The binder covers an exposed β-strand of a Thermococcus phosphoesterase, where glutamates lie among valines, together with a neighbouring patch of leucine and proline side chains. The binder is a 63-residue miniprotein that pairs its first strand with the target's strand and rests its helix on the patch. All structures and outcomes here come from computer prediction, with nothing measured at the bench.

Target sequence: MKVAVVSDTHYGDKTRNLPTLLFEHLMKIQPELILHAGDITSPELLEKLEEIAPTLAVRGNVDRLNLPEEEVVEAEDVKIGMIHGHQLLSLNAHFLTLKALEMDVDVLVFGHTHRYYYDIHSLYGKKVILLNPGSPVFPRMDSPGFAVLKFSGENVGVERITFW

Starting binder sequence: RNFIPRFRRVTIERFREDGEPKWRVIVEDERVHVEVVVGGTLADFKAFFMEAIRAYRRERAAQ

This is the structural model for those sequences.
Amino acid sequence: MKVAVVSDTHYGDKTRNLPTLLFEHLMKIQPELILHAGDITSPELLEKLEEIAPTLAVRGNVDRLNLPEEEVVEAEDVKIGMIHGHQLLSLNAHFLTLKALEMDVDVLVFGHTHRYYYDIHSLYGKKVILLNPGSPVFPRMDSPGFAVLKFSGENVGVERITFW
Amino acid sequence: RNFIPRFRRVTIERFREDGEPKWRVIVEDERVHVEVVVGGTLADFKAFFMEAIRAYRRERAAQ
């Protein structure tokens, strides 16, 4: 199963330009599911993503959309948690890992920083993947892009897609 | 204002019914549980996944 992971697109609040490079890559990849970790911010962006694949999103700090704050997706024996991350006191590996354990997930997807992050962390004998896809349009001291989760059963792979 | 609750869970399963492959999509929170069963192709899944989300939203609005 391929799951595209996107965050911090800011279409509406920061730009009126649709993220053409993002859509081109998503159409080529043909994911089964798209996850958006928040700061979207126009419903038009979600509608466009839904034309490519089923899309689930969480509410970011600047979103006004009627979205959940936390989401858990379970598919092929993999549990993926998603939050934007503005809710945490700090976006360090320890607090993110505690959040992943609280949500009972194998992967915690977050956003907010506009910077790619990938790590595997362990706490209390549990192993979790922490993933921030960055921003496809507004990276902060980083490359624009997103991520793809690939999994079959319990094996989870992560691929970073950068535009430049 | 029809706020979606703070937490939501979406479960996606493949199974067989009378030898035919199928997809089950469950969308739930503390008050609402919606289940949609669709055909077993990836095209069926992609076409009907959002139907489960829409059904969840309708049931939530009735709360």
């Amino acid at each position: 199963m391929k799951v595209a992971v996107v965050s911090d697109t800011h279409y509406g609040d920061k730009t009126r330009n649709l993220p053409t490079l993002l859509f081109e890559h998503l159409m080529k990849i043909q994911p089964e599911l798209i996850l958006h970790a928040g700061d979207i911010t126009s419903p038009e962006l979600l509608e466009k993503l839904e034309e490519i694949a089923p899309t689930l999103a969480v509410r970011g700090n600047v979103d006004r959309l009627n979205l959940p704050e936390e989401e858990v997706v379970e598919a092929e024996d993999v549990k993926i948690g998603m939050i934007h991350g503005h809710q945490l006191l700090s976006l360090n590996a320890h607090f993110l890992t505690l959040k992943a354990l609280e949500m009972d997930v194998d992967v915690l997807v977050f956003g907010h920083t506009h910077r790619y992050y990938y790590d595997i962390h362990s706490l209390y004998g549990k192993k979790v993947i922490l993933l921030n896809p960055g921003s496809p349009v507004f990276p902060r001291m980083d490359s624009p892009g997103f991520a793809v989760l690939k999994f079959s059963g319990e094996n989870v792979g992560v691929e970073r897609i950068t535009f430049w | 204002r029809n706020f979606i609750p703070r937490f939501r869970r979406v479960t996606i399963e493949r199974f067989r019914e009378d030898g035919e492959p199928k997809w089950r999509v469950i969308v739930e929170d503390e008050r609402v549980h919606v289940e949609v069963v669709v055909g077993g192709t990836l095209a069926d899944f992609k076409a009907f996944f959002m139907e489960a989300i829409r059904a969840y939203r309708r049931e939530r609005a009735a709360q």

Each mutant is built on the best design so far, initially the starting binder, and its substitutions carry forward only if it scores above that design.

## F3H

Binder F3, in the opening loop, only grazes target N66. What does F3H do?

The modelled interaction is about unchanged. H3 finds no lasting partner, although binder R14 gains a salt bridge to target E76. The phenyl ring probably contributes little.

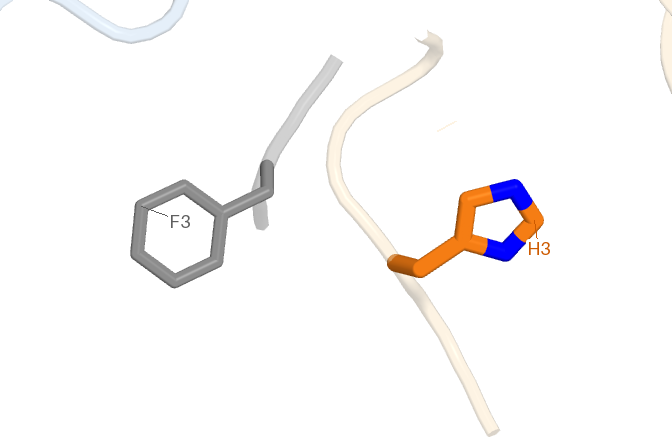
F3H is shown with the old binder overlaid on the new pose, old side chain gray and new orange; target residues, blue in other close-ups, are too distant to appear. Here and below, any dashes link polar atoms that lie close in one sampled model; the text follows the consensus of the predictions, so the two can differ.

## V10N

Binder V10 touches target L56, and its backbone hydrogen-bonds to target V72 and E74. How does V10N fare?

Computed binding goes down sharply, and the binder cannot be placed reliably. A polar amide likely suits this greasy spot poorly, and asparagine also favors strands less than valine does.

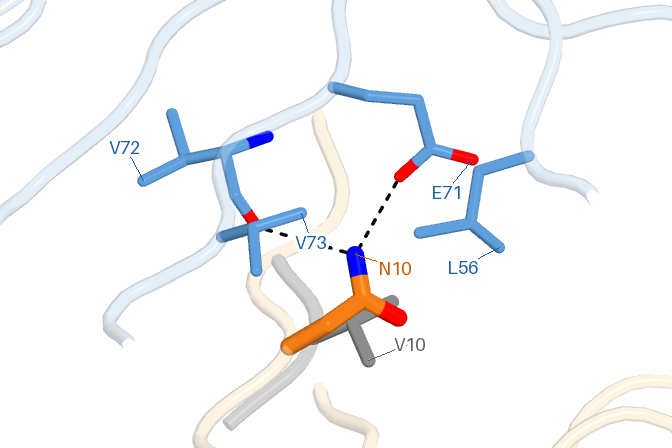
V10N is shown with target L56, E71, V72 and V73.

## R9F

On the same strand, binder R9 leans against target V72. Which way does R9F move computed binding?

It goes down. F9 still meets V72, while binder R8 loses target P68 and the helix contacts shift. The ring gains no new partner and may disturb how the binder sits.

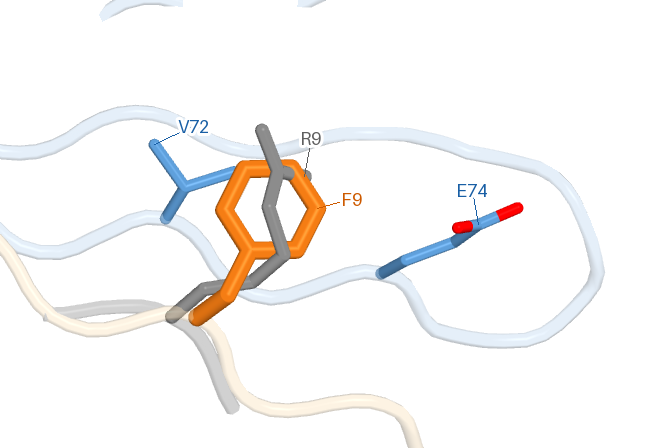
R9F appears beside target V72 and E74.

## R8K+V10M

Binder R8 touches target P68, forms a salt bridge with E71 and pairs with the backbone of E70 and V72. Binder V10 continues that pairing beside target L56. What follows from R8K+V10M?

The mutant scores far below the best design so far, with no dependable placement. Lysine keeps the charge and methionine stays nonpolar, so shape may matter, but neither substitution can be blamed alone.

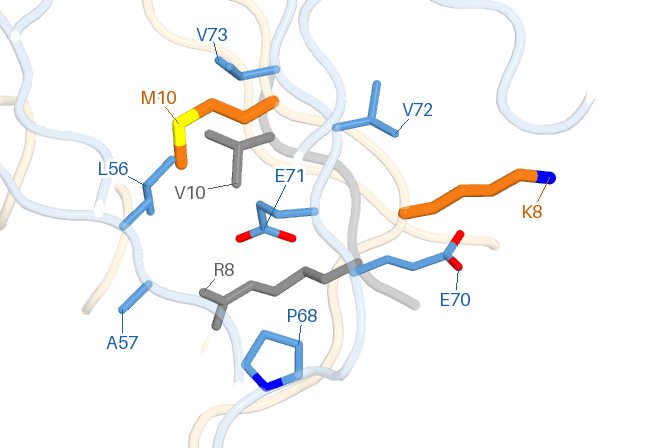
R8K+V10M is shown among target L56, A57, P68 and E70 to V73.

## R9F+F45Y

Binder R9 contacts target V72, and binder F45, in the helix, contacts target P54. How does R9F+F45Y compare?

The modelled interaction gets weaker. F9 keeps V72, and Y45 adds a hydrogen bond to the backbone of target E32. However, binder R6 loses its bonds to target E69, and binder R8 leaves target P68. R9F, unfavorable alone, may explain some of the drop.

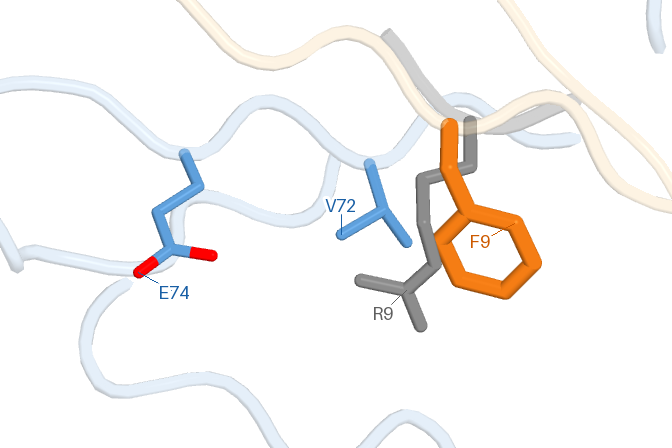
The R9F half of the pair is shown with target V72 and E74.

## R6G

Binder R6, in the loop before the strand, makes backbone hydrogen bonds and salt bridges with target E69 and E70, near the positive target K99. What happens with R6G?

Computed binding falls steeply, leaving no trustworthy pose. In this design, the salt bridges may be needed to steady a loop that glycine makes more flexible.

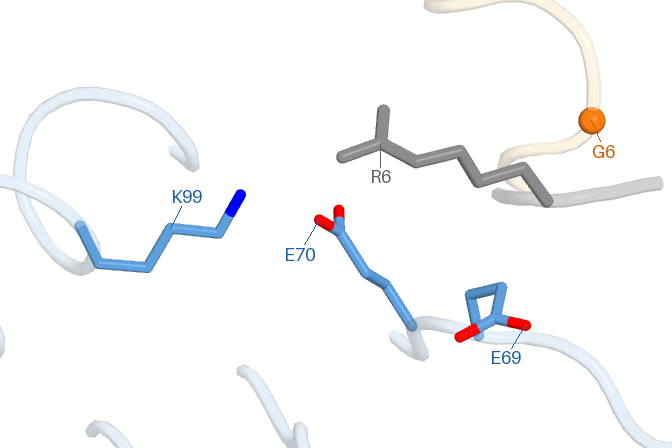
R6G is drawn with target E69, E70 and K99.

## F45Y

Binder F45 rests on target P54. What does F45Y do by itself?

It scores below the best design so far. Y45 keeps P54 and hydrogen-bonds to the backbone of target E32, but binder I53 loses target L56 and binder R8 loses target P68. Accommodating the hydroxyl may cost more than its bond returns.

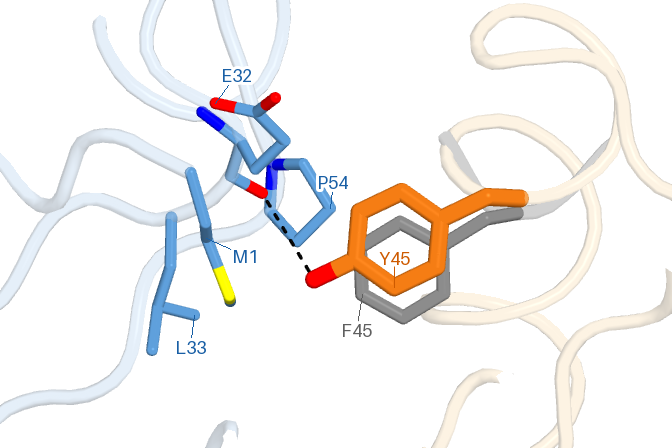
F45Y appears with target M1, E32, L33 and P54.

## R8S

The side chain of binder R8 lies along target P68 and pairs its charge with E71. What is the effect of R8S?

The modelled interaction gets much weaker, and the binder's position becomes uncertain. Serine is short and neutral, which suggests that arginine's reach, charge or both help anchor the strand.

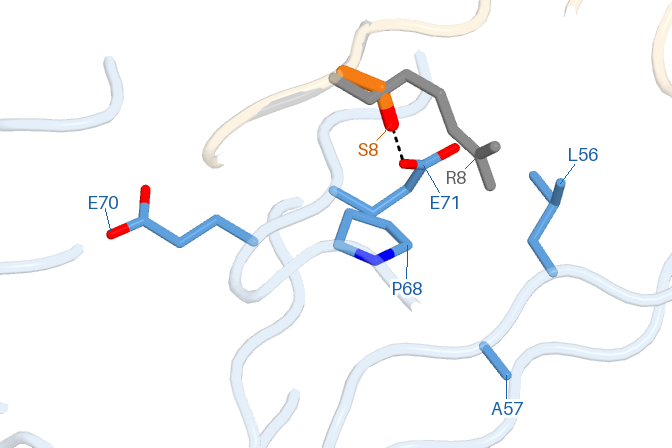
R8S is shown with target L56, A57, P68, E70 and E71.

## I4N+F7A

Binder I4 lies against target N66, L67 and P68, while binder F7 covers target E70 and V72. Where does I4N+F7A land?

It lands below the best design so far. Neither new residue holds a steady contact, and binder R6 loses its backbone bonds to target E69 and E70. Removing nonpolar bulk probably loosens this end of the strand, though the two effects cannot be separated.

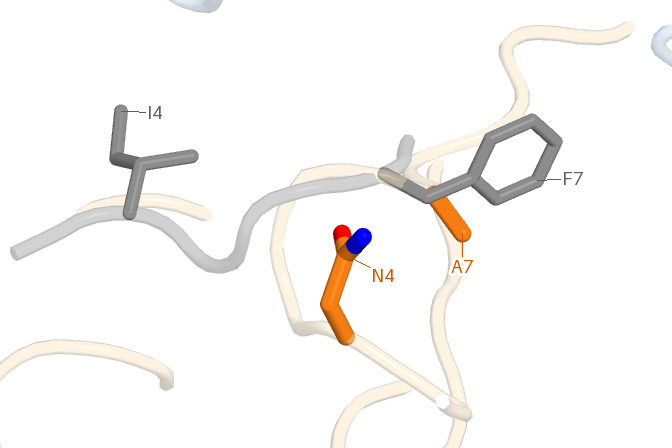
I4N+F7A is shown with the old binder overlaid on the new pose and no target residue near enough to draw.

## I12V+K46E

Binder I12 bonds to target E74 backbone to backbone, and binder K46 touches target P54. What comes of I12V+K46E?

Computed binding drops a long way, and no reliable complex emerges. A glutamate facing this acidic target is a plausible cause, but the shorter side chain at binder position 12 could also contribute.

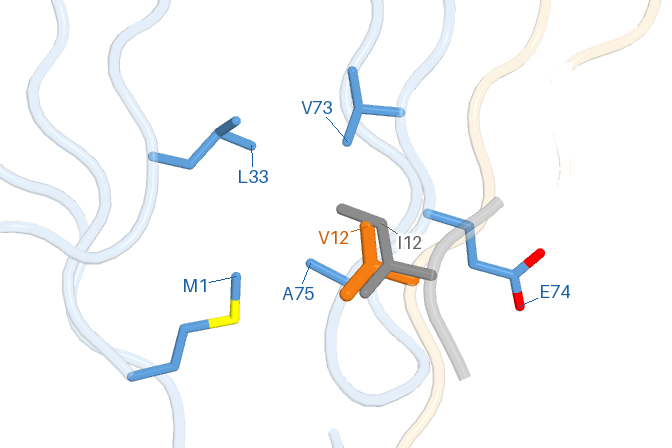
The I12V half of the pair appears with target M1, L33, V73, E74 and A75.

## M50R

Binder M50, in the helix, sits against target E50. How does M50R score?

It scores below the best design so far, even though R50 forms a salt bridge with E50 and hydrogen-bonds to its backbone. The contacts do not explain the loss. In general, an exposed ion pair may not repay the cost of shedding water and fixing a long side chain.

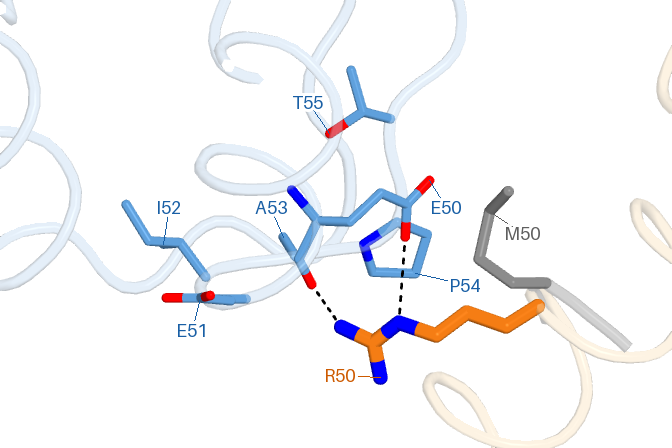
M50R is drawn alongside target E50 to T55.

## F49L

Binder F49 presses on the target patch of L33, P54 and L56. What does F49L bring?

The modelled interaction gets much stronger, and this becomes the best design so far. L49 keeps L33 and P54 but gives up L56. Binder R8 gains a hydrogen bond to the backbone of target A57, and binder F45 reaches target M1 and E32. The smaller side chain may let helix and strand settle more comfortably.

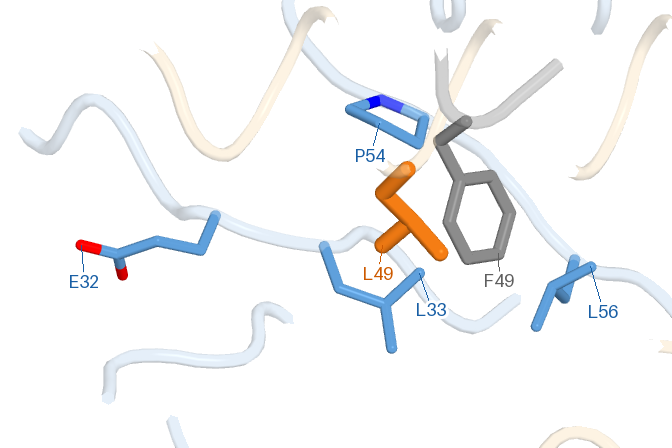
F49L is shown with target E32, L33, P54 and L56.

## F7R+F45L

With L49 in place, binder F7 only brushes target P68 and E70, and binder F45 touches target M1 and E32. How does F7R+F45L fare?

Computed binding goes up, and both substitutions carry forward. R7 lies on target E70 and V72 and forms salt bridges with E70 and E102, despite nearby K99. L45 hardly reaches the target, but binder L42 takes over M1 and E32. The salt bridges are a likely source of the gain, although F7R is not tested alone.

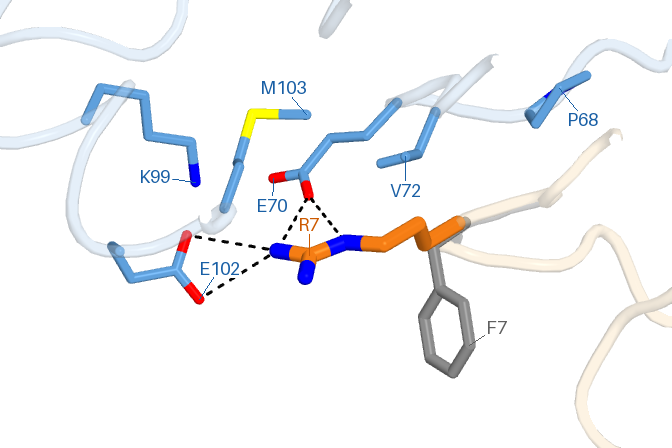
The F7R half of the pair appears with target P68, E70, V72, K99, E102 and M103.

## R9Y+T11V

Binder R9 contacts target V72, and binder T11 skims target E74. Does R9Y+T11V shift the modelled interaction?

It stays about level, so neither substitution is kept. Y9 and V11 make the same contacts as their predecessors, and binder V10 adds target V73. The new side chains seem to offer little extra.

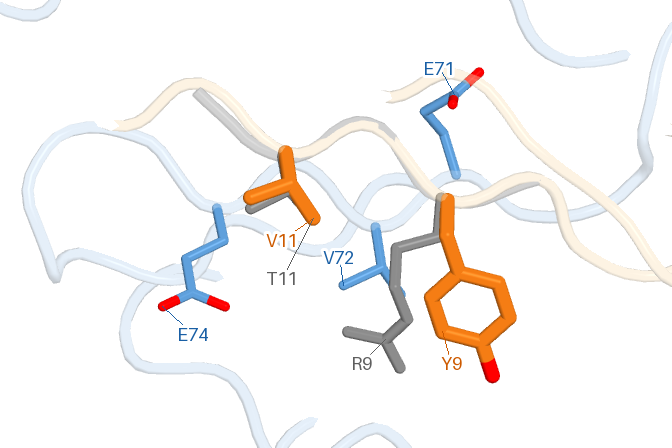
R9Y+T11V is shown beside target E71, V72 and E74.

## L45M

Binder L45 makes only glancing contact with target M1. What does L45M change?

Computed binding holds roughly steady, and leucine stays. M45 reaches target M1 and E32, but binder L42 loses M1 and binder K46 loses a hydrogen bond to target Q30. Gains and losses may simply cancel.

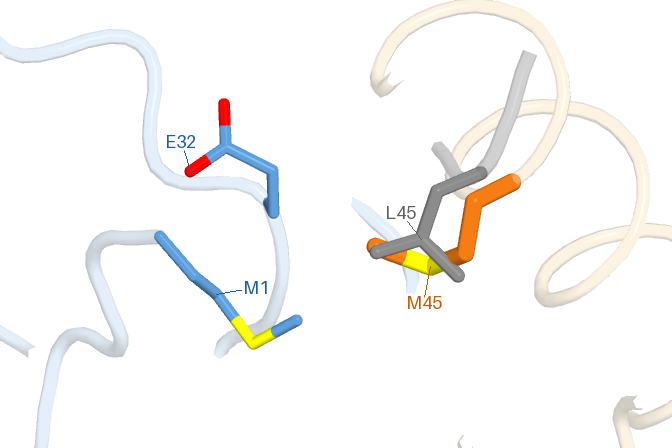
L45M is drawn with target M1 and E32.

## R6G+M50G

Binder R6 now pairs with the backbone of target E69 and E70 and forms a salt bridge only with E69. Binder M50 touches target E50 and P54. What results from R6G+M50G?

The mutant scores above the best design so far and replaces it. G6 preserves the backbone bonds, while G50 scarcely meets P54. R6G alone is very costly in the starting binder, so context matters: binder R7, now paired with target E70, may make R6 dispensable. The share due to M50G is unknown.

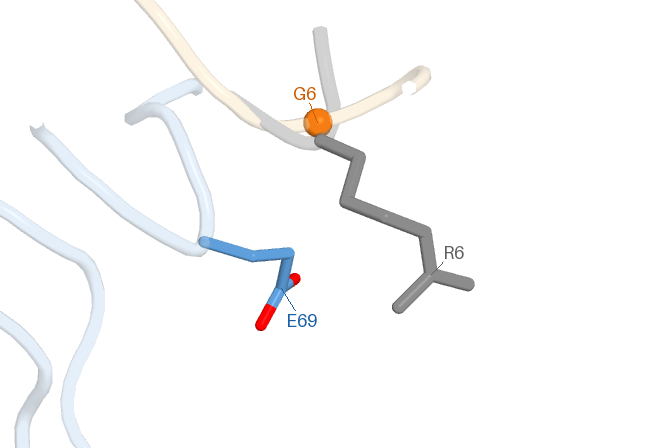
The R6G half of the pair is shown with target E69.

## R8D+K46R

Binder R8 retains its contacts with target P68 and E70 to V72. Binder K46 lies along target E32, A53 and P54, hydrogen-bonding to Q30 and the backbone of P31 and I52. How does R8D+K46R do?

The modelled interaction gets weaker. D8 puts a negative charge beside target E71 and loses the backbone bond to E70, while R46 bonds only to the backbone of target Q30. Repulsion and a poorer fit for the broader arginine tip could both contribute.

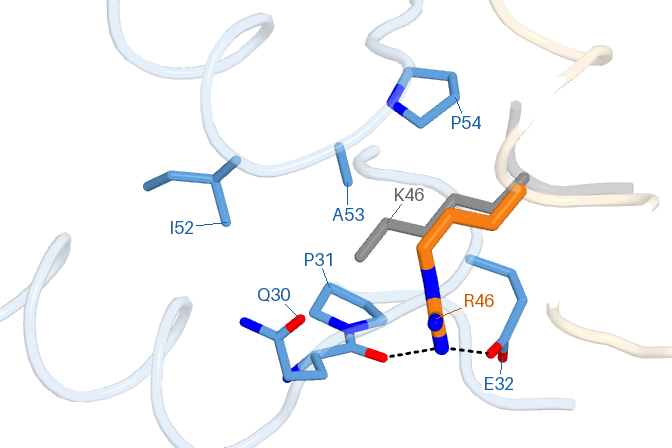
The K46R half of the pair appears with target Q30, P31, E32, I52, A53 and P54.

## What this target wants

The best design overall comes from R6G+M50G, added to F49L and F7R+F45L. It scores far above the start, and its interface is predicted with confidence.

Final binder sequence: RNFIPGRRRVTIERFREDGEPKWRVIVEDERVHVEVVVGGTLADLKAFLGEAIRAYRRERAAQ

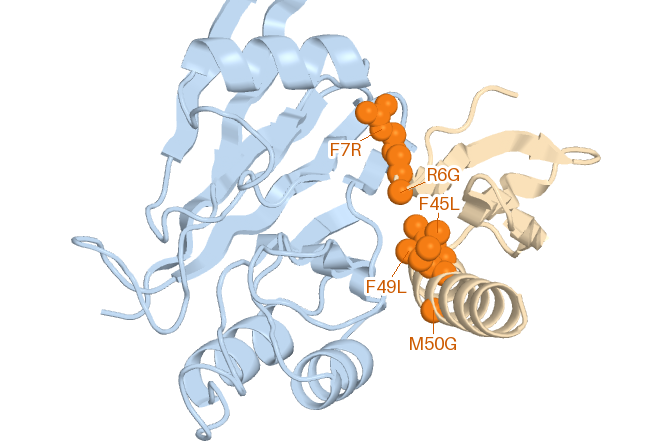
The final complex shows the target in pale blue and the binder in pale orange, with side chains that differ from the start as orange spheres.

The predictions favor a binder whose positions 6, 8, 10 and 12 pair with the target's backbone from E69 to E74. Along that strand, binder R7, R8 and R14 meet target glutamates, and the compact, nonpolar V10 fits against target L56 and V73. Aromatic rings at binder position 9 bring no benefit.

On the binder's helix, the clearest preference is for leucine over phenylalanine at position 49, against target L33 and P54. Binder L42 and I53 add nonpolar contact, K46 offers its amine to target Q30 and nearby backbone oxygens, and binder R57 pairs with target E50.

The predictions argue against asparagine at binder position 10, a short side chain at 8, tyrosine at 45 and arginine at 50. Acidic residues at 8 and 46 also look unfavorable, though they are tried only in pairs. Glycine at 6 is favored only alongside the other retained substitutions, so each change needs to be judged in the design that will carry it.